Biochemist: The target is a bacterial DNA-binding transcriptional regulator of the MarR family: MKKLDSIAKYISIAYRAQASLLNDKLADYDIGRGQYPFLIALYHQDEICQQDLCKIYDIDKAAAGRAVKKLEDKGFIKRKRDSEDKRCYLLYLTEKSKKFKPVFMDILYSIEEEIKKGLSQDEVEIFMKLIKKICYNLGFEDEFIEGE

The starting design is a 66-residue minibinder: MKKRKLTKKQKKRGKEILKILKKLNKKGKISPETFRFYKWIAKQGLDPSEVRQIAIALLISLLMKS

Predicted structure:
């Protein structure tokens, strides 16, 4: 019987391995698995309602409250009640989280460099083309999958 | 490529996200990049566990481009 390797197997391994590496590196800065998604979202759009993020990401309200409180207690974010909607808490980056952003980006770049280890520039370019095509074959629109 | 069929639950979720996006856009409290990103999420019909994982990966990619 012929030994078969599948693309799906290696996609699963690579995804889990790089996610585990990110979690390990962020743990050094006291940022947990449930916490960093809120920080990432705020780096893209500060001053956004906690309740809106929960609906967009389908996060349990209680779990979101715990994660946000932990980030607040650690000084990464602060919350203010929306004066126009008292049921909404606006989330803000603090100076600590703004200063952390370059550190976070360095972590992301180091993971990217680990992924690329031993690959030439040409091999990276070809791989990016191929993996993007696989994403399209699986039904994802190219608006945010196509690179420039 | 053929569009994926969306369940009633997935369609309802997409509409709910779009309502949030229109509200934020009307108030001027969302960047055009973030609006397009969350609109893309709304259109994919992803299951809850997939939404967070894919959105986080894409947000990371967007951060790394800047």
């Amino acid at each position: 019987m012929k030994k078969l390797d599948s693309i799906a197997k290696y996609i699963s391994i690579a995804y889990r391995a790089q996610a585990s590496l990110l979690n390990d590196k962020l743990a050094d800065y006291d940022i947990g698995r449930g916490q960093y998604p809120f920080l990432i979202a705020l780096y893209h759009q500060d001053e956004i309602c906690q309740q809106d993020l929960c609906k967009i990401y389908d996060i349990d309200k209680a779990a979101a409250g715990r994660a946000v409180k932990k980030l607040e207690d650690k000084g990464f974010i602060k919350r203010k009640r929306d004066s126009e909607d008292k049921r909404c808490y606006l989330l803000y980056l603090t100076e600590k989280s703004k200063k952390f952003k370059p550190v976070f980006m360095d972590i992301l770049y180091s993971i990217e460099e680990e992924i690329k280890k031993g690959l030439s520039q040409d091999e990276v370019e070809i791989f990016m083309k191929l993996i993007k095509k696989i994403c399209y074959n699986l039904g994802f629109e190219d608006e945010f999958i196509e690179g420039e | 490529m053929k569009k994926r069929k969306l369940t009633k639950k997935q369609k309802k979720r997409g509409k709910e996200i779009l309502k949030i996006l229109k509200k934020l856009n009307k108030k001027g409290k969302i960047s055009p990049e973030t609006f397009r990103f969350y609109k893309w999420i709304a259109k994919q019909g992803l299951d809850p566990s997939e939404v967070r994982q894919i959105a986080i990966a894409l947000l990371i990619s967007l951060l790394m481009k800047s």

Where does it sit?

Structural biologist: Its three helices lie against a largely helical site that includes the target's Pro37 to His44, Asp52 to Ile59, Met105 to Tyr109, and Phe140 to Phe144. All structures and outcomes here are computed rather than measured, so real binding may differ.

Biochemist: What happens with serine in place of the binder's Pro48?

Structural biologist: That proline, in helix 3, rests against the target's Asp58. The replacement is predicted to strengthen binding and gives us the working design. Serine hydrogen-bonds to Asp58, probably a better match for a carboxylate than proline, which has no donor.

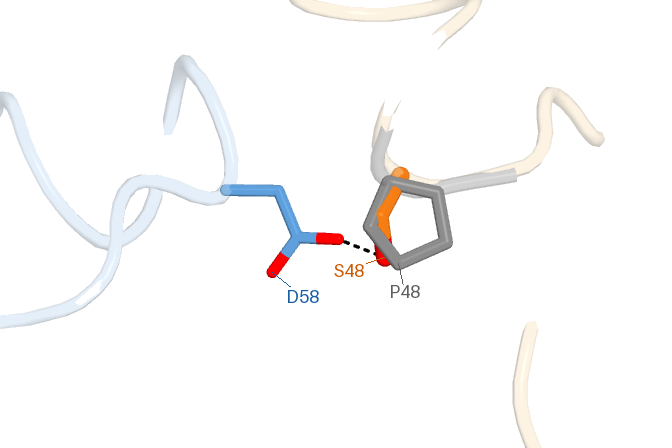
Serine in place of Pro48 beside target Asp58, with the old side chain gray, the new one orange and target residues blue. Here and below, any dashes link polar atoms that lie close in one sampled model; the text counts only contacts that most of the models share.

Biochemist: And phenylalanine in place of Arg52, in the same helix?

Structural biologist: Arginine lies against the target's Tyr57 and Ile59 and hydrogen-bonds to the Asp58 backbone. This mutant is predicted to strengthen binding, so it is carried forward. The ring gives up the hydrogen bond but adds the target's Pro37 and Phe38, suggesting that this patch prefers a hydrophobic partner.

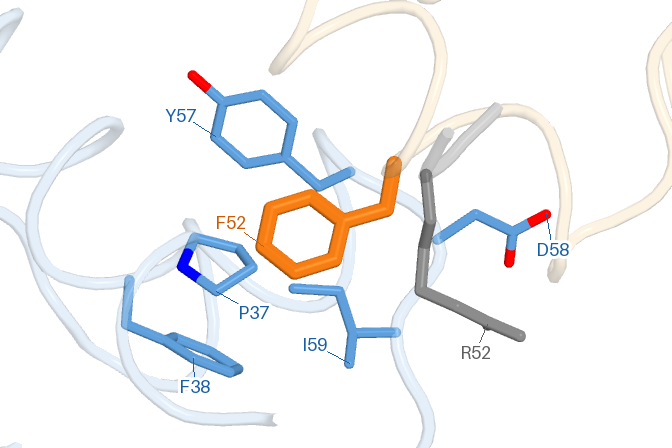
Phenylalanine in place of Arg52, with target Pro37, Phe38, Tyr57, Asp58 and Ile59.

Biochemist: What about phenylalanine in place of Met64?

Structural biologist: Near the end of helix 3, methionine touches the target's Met105, Leu108, Tyr109 and Glu112, with a backbone hydrogen bond to Tyr109. The replacement is predicted to weaken binding, so methionine stays. Phenylalanine loses Glu112 and the hydrogen bond; a rigid ring may fit less well than a flexible chain.

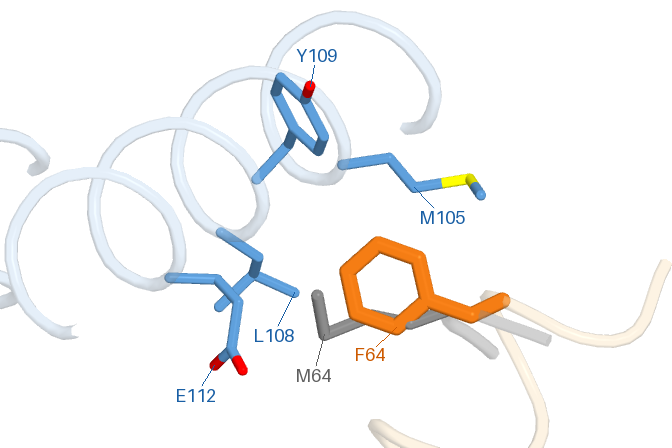
Phenylalanine in place of Met64, with target Met105, Leu108, Tyr109 and Glu112.

Biochemist: In helix 2, how does phenylalanine do in place of Trp40?

Structural biologist: Tryptophan contacts the target's Phe140, Asp142 and Phe144. The change is predicted to strengthen binding and joins the working design. The smaller ring keeps both aromatic partners and trades Asp142 for Glu141 and Glu143, perhaps settling more snugly into this stretch.

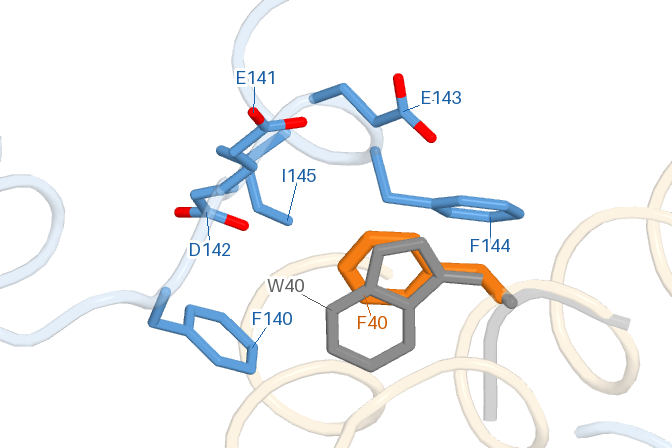
Phenylalanine in place of Trp40, with target Phe140 through Ile145.

Biochemist: Suppose the binder has threonine in place of Phe52?

Structural biologist: The ring there covers the target's Pro37, Phe38, Tyr57 and Ile59. Threonine is predicted to weaken binding greatly and is dropped. It reaches only Pro37, and is probably too short and polar to fill the space.

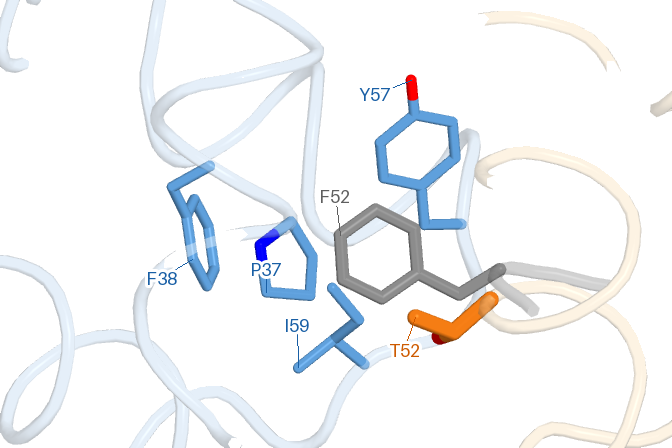
Threonine in place of Phe52, with target Pro37, Phe38, Tyr57 and Ile59.

Biochemist: Arginine in place of Lys23, in helix 1?

Structural biologist: In the working design this lysine has no lasting contact with the target. Predicted binding is essentially unchanged, and lysine remains. Arginine forms a salt bridge with the target's Asp52, but competition from water may leave it worth little.

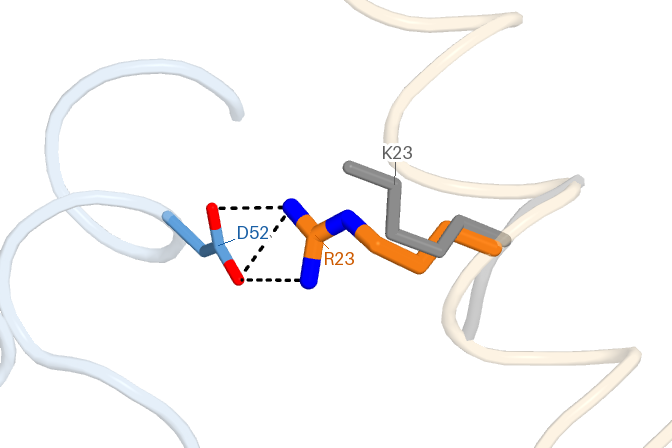
Arginine in place of Lys23, with target Asp52.

Biochemist: And next door, tyrosine in place of Leu24?

Structural biologist: Leucine only grazes the target's Asp52. This replacement is predicted to weaken binding sharply, so it is set aside. Tyrosine meets the target's Ile48 and hydrogen-bonds to Asp52 and the Cys49 backbone, which doesn't explain the result. Nearby, the binder's Ile17 and Leu21 lose contacts, so the ring may disturb helix 1 in this setting.

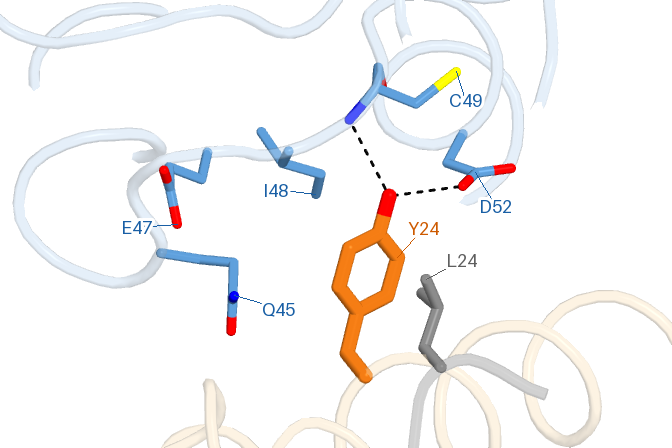
Tyrosine in place of Leu24, with target Gln45, Glu47, Ile48, Cys49 and Asp52.

Biochemist: How about leucine in place of Phe52?

Structural biologist: Phenylalanine still spans the target's Pro37, Phe38, Tyr57 and Ile59. Leucine is predicted to weaken binding, though less than threonine, and isn't kept. It holds all those partners except Phe38, suggesting that a smaller hydrophobic group only partly fills the patch.

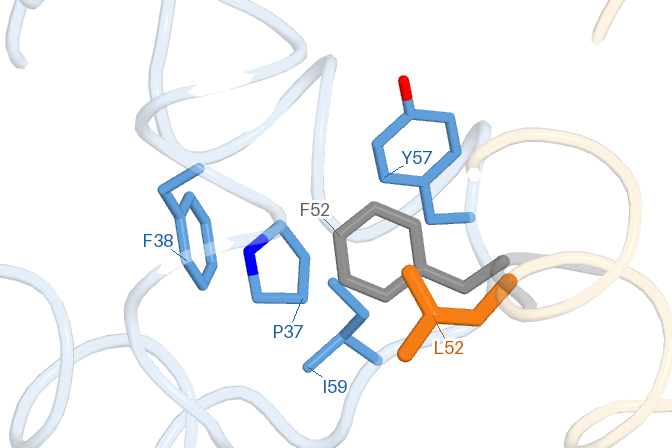
Leucine in place of Phe52, with target Pro37, Phe38, Tyr57 and Ile59.

Biochemist: What does leucine do in place of Arg4?

Structural biologist: This arginine, in the binder's opening loop, just brushes the target's Leu138. The mutant is predicted to weaken binding, so arginine stays. Leucine finds no stable partner, and the binder's Ser48 loses its hydrogen bond to target Asp58, but the local contacts offer no clear cause.

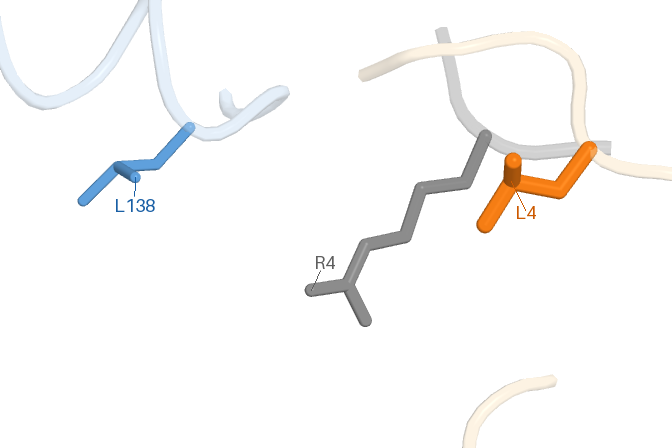
Leucine in place of Arg4, with target Leu138.

Biochemist: And isoleucine in place of Phe40?

Structural biologist: That helix 2 ring lies along the target's Phe140, Glu141, Glu143 and Phe144. The replacement is predicted to weaken binding substantially and is discarded. Isoleucine loses Phe140 and Glu141; it probably lacks the reach and flat face to engage both target rings.

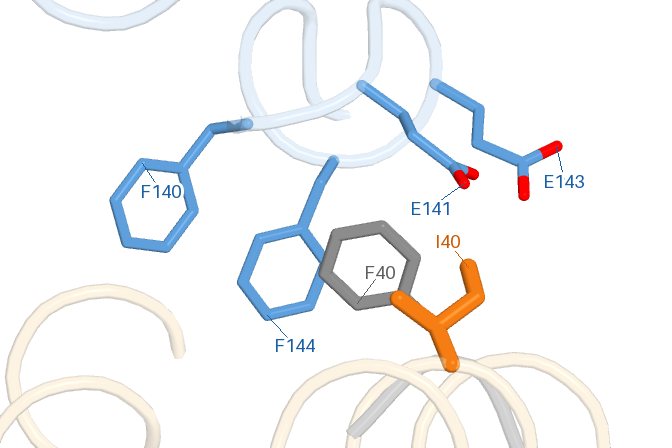
Isoleucine in place of Phe40, with target Phe140, Glu141, Glu143 and Phe144.

Biochemist: What about tyrosine in place of Phe52?

Structural biologist: Again the existing partners are the target's Pro37, Phe38, Tyr57 and Ile59. Tyrosine is predicted to weaken binding greatly, so phenylalanine is retained. The Phe38 contact disappears, as with threonine and leucine. The hydroxyl may be too bulky or polar here, so an aromatic ring alone seems insufficient.

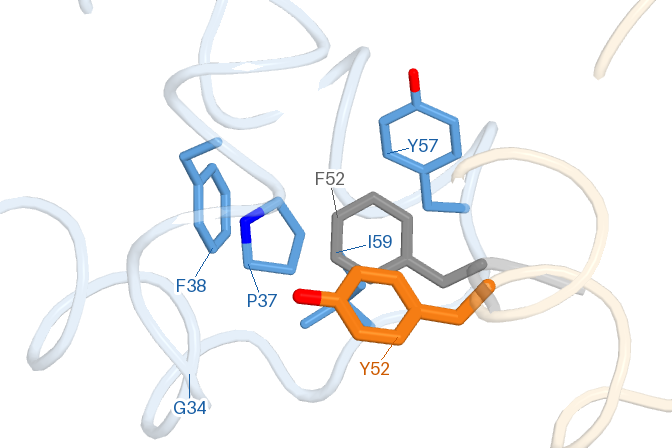
Tyrosine in place of Phe52, with target Gly34, Pro37, Phe38, Tyr57 and Ile59.

Biochemist: Take a combined mutant: lysine in place of Arg4, phenylalanine in place of Arg13 and alanine in place of Ser48.

Structural biologist: Arg4 skims the target's Leu138. Arg13, in helix 1, hydrogen-bonds to the target's Lys55 and Ile56 backbone and forms a salt bridge with Asp58, which also hydrogen-bonds to the binder's Ser48. Together the replacements are predicted to weaken binding severely, and none is kept. The binder can't be placed reliably, so new contacts are unknown. Removing polar partners of Asp58 is a plausible cause, but no single replacement can be blamed.

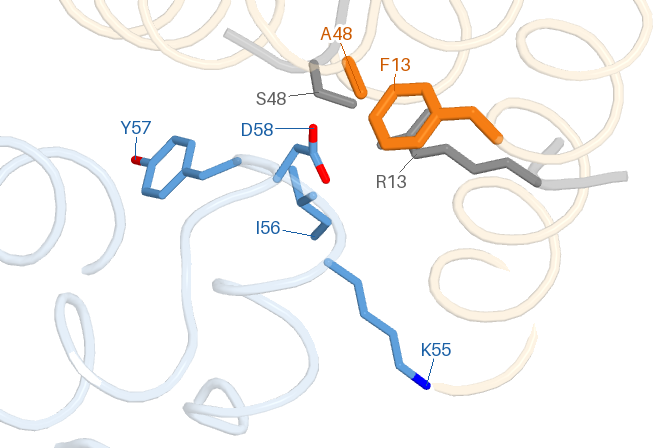
Phenylalanine in place of Arg13 and alanine in place of Ser48, with target Lys55, Ile56, Tyr57 and Asp58.

Biochemist: Asparagine in place of the binder's Gln44?

Structural biologist: This helix 2 glutamine leans on the target's Phe140. Shortening it is predicted to strengthen binding, and the mutant becomes the working design. Asparagine itself only grazes the target's Glu141, but the binder shifts, making new helix 1 contacts with target Lys55 and Ile56 while Arg13 loses its salt bridge. The gain may come from that repositioning.

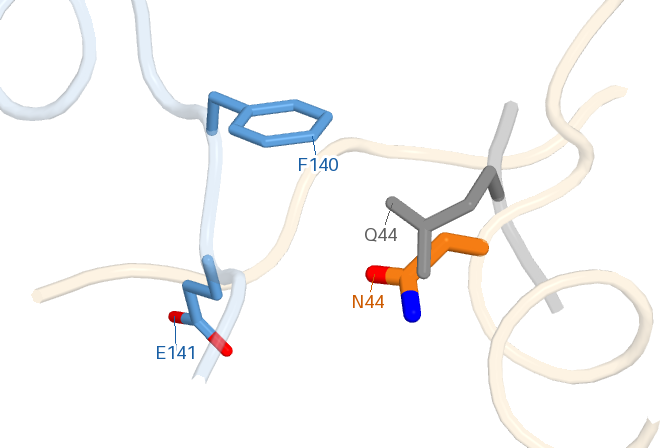
Asparagine in place of Gln44, with target Phe140 and Glu141.

Biochemist: In helix 3, what about glutamate in place of Ser49, alanine in place of Ile56 and asparagine in place of Leu63, all together?

Structural biologist: On the target, the serine brushes Tyr15, the isoleucine contacts Ile40 and Leu108, and the leucine meets Met105 and Tyr109. The combination is predicted to strengthen binding, and all three are carried forward. Glutamate forms a salt bridge with the target's Arg33, alanine lightly touches Leu22, Ile40, Phe104 and Leu108, and asparagine keeps Met105. Charge pairing or reduced crowding could help, but their contributions can't be separated.

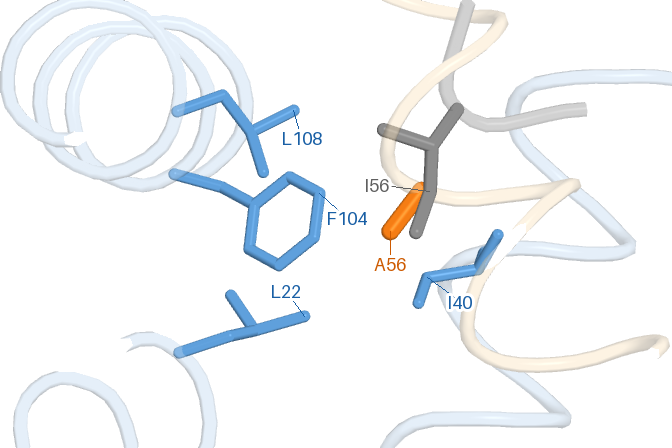
Alanine in place of Ile56, with target Leu22, Ile40, Phe104 and Leu108.

Biochemist: And lysine in place of Arg36?

Structural biologist: From helix 2, arginine rests against the target's Glu143. Predicted binding hardly moves, so the working design stands. Lysine makes the same contact, and either long, positive side chain seems to serve.

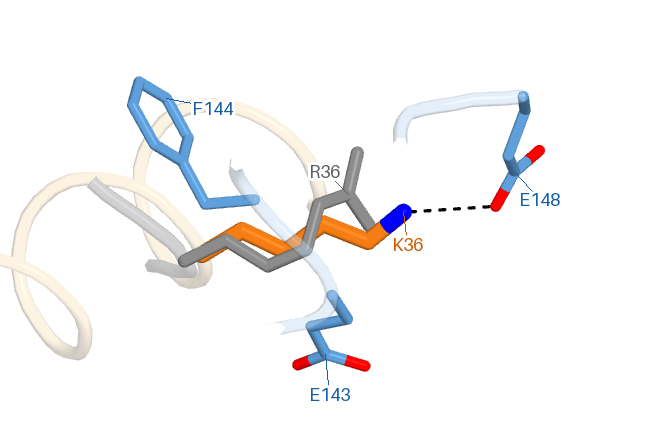
Lysine in place of Arg36, with target Glu143, Phe144 and Glu148.

Biochemist: What does tyrosine in place of Leu24 do in the present working design?

Structural biologist: Leucine now lightly touches the target's Gln45 and Ile48. The replacement is predicted to leave binding about the same and isn't adopted. Tyrosine again meets the target's Ile48 and hydrogen-bonds to Asp52 and the Cys49 backbone. The earlier penalty is gone, perhaps because the shifted binder accommodates the ring, yet those hydrogen bonds bring no net gain.

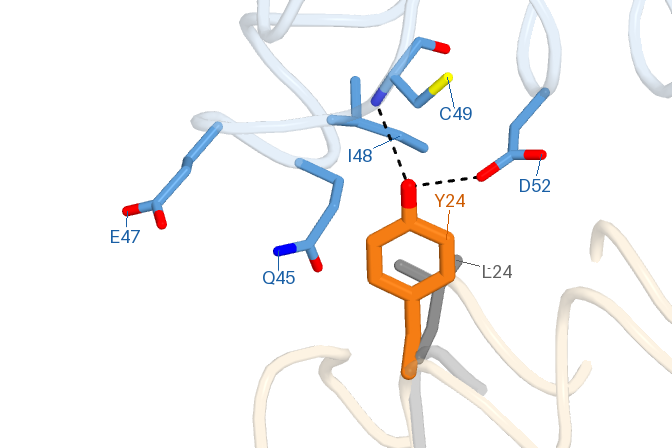
Tyrosine in place of Leu24, with target Gln45, Glu47, Ile48, Cys49 and Asp52.

Biochemist: Which design comes out best overall?

Structural biologist: The one carrying Phe40, Asn44, Ser48, Glu49, Phe52, Ala56 and Asn63. It has a confidently modelled interface and is predicted to bind far more strongly than the starting design: MKKRKLTKKQKKRGKEILKILKKLNKKGKISPETFRFYKFIAKNGLDSEEVFQIAAALLISLNMKS

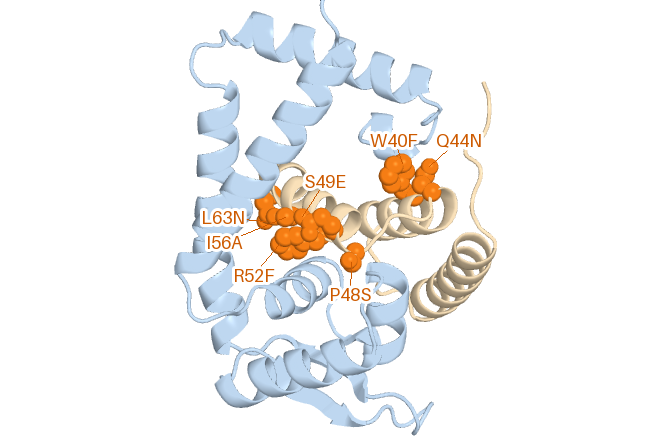
The final complex, with the target pale blue, the binder pale orange and side chains that differ from the start as orange spheres.

Biochemist: So what does this target want from a binder?

Structural biologist: The predictions favor phenylalanine at binder positions 40 and 52. The first lies against the target's Phe140 and Phe144; the second ends up among its Leu22, Arg33, Tyr36, Pro37 and Ile40. Around these, they favor serine at 48 beside target Asp58 and the shorter asparagine at 44. Glutamate at 49, facing target Arg33, is supported only together with alanine at 56 and asparagine at 63. Helix 1 lines the target's Lys55 and Ile56, with the binder's Arg13 hydrogen-bonding to their backbone.

They argue against threonine, leucine, tyrosine or arginine at 52, isoleucine or tryptophan at 40, phenylalanine at 64 and leucine at 4. Extra polar contacts from 23 or 24 bring no predicted benefit, and tyrosine at 24 can be costly. Here, well-fitted hydrophobic side chains appear to matter more than simply adding contacts.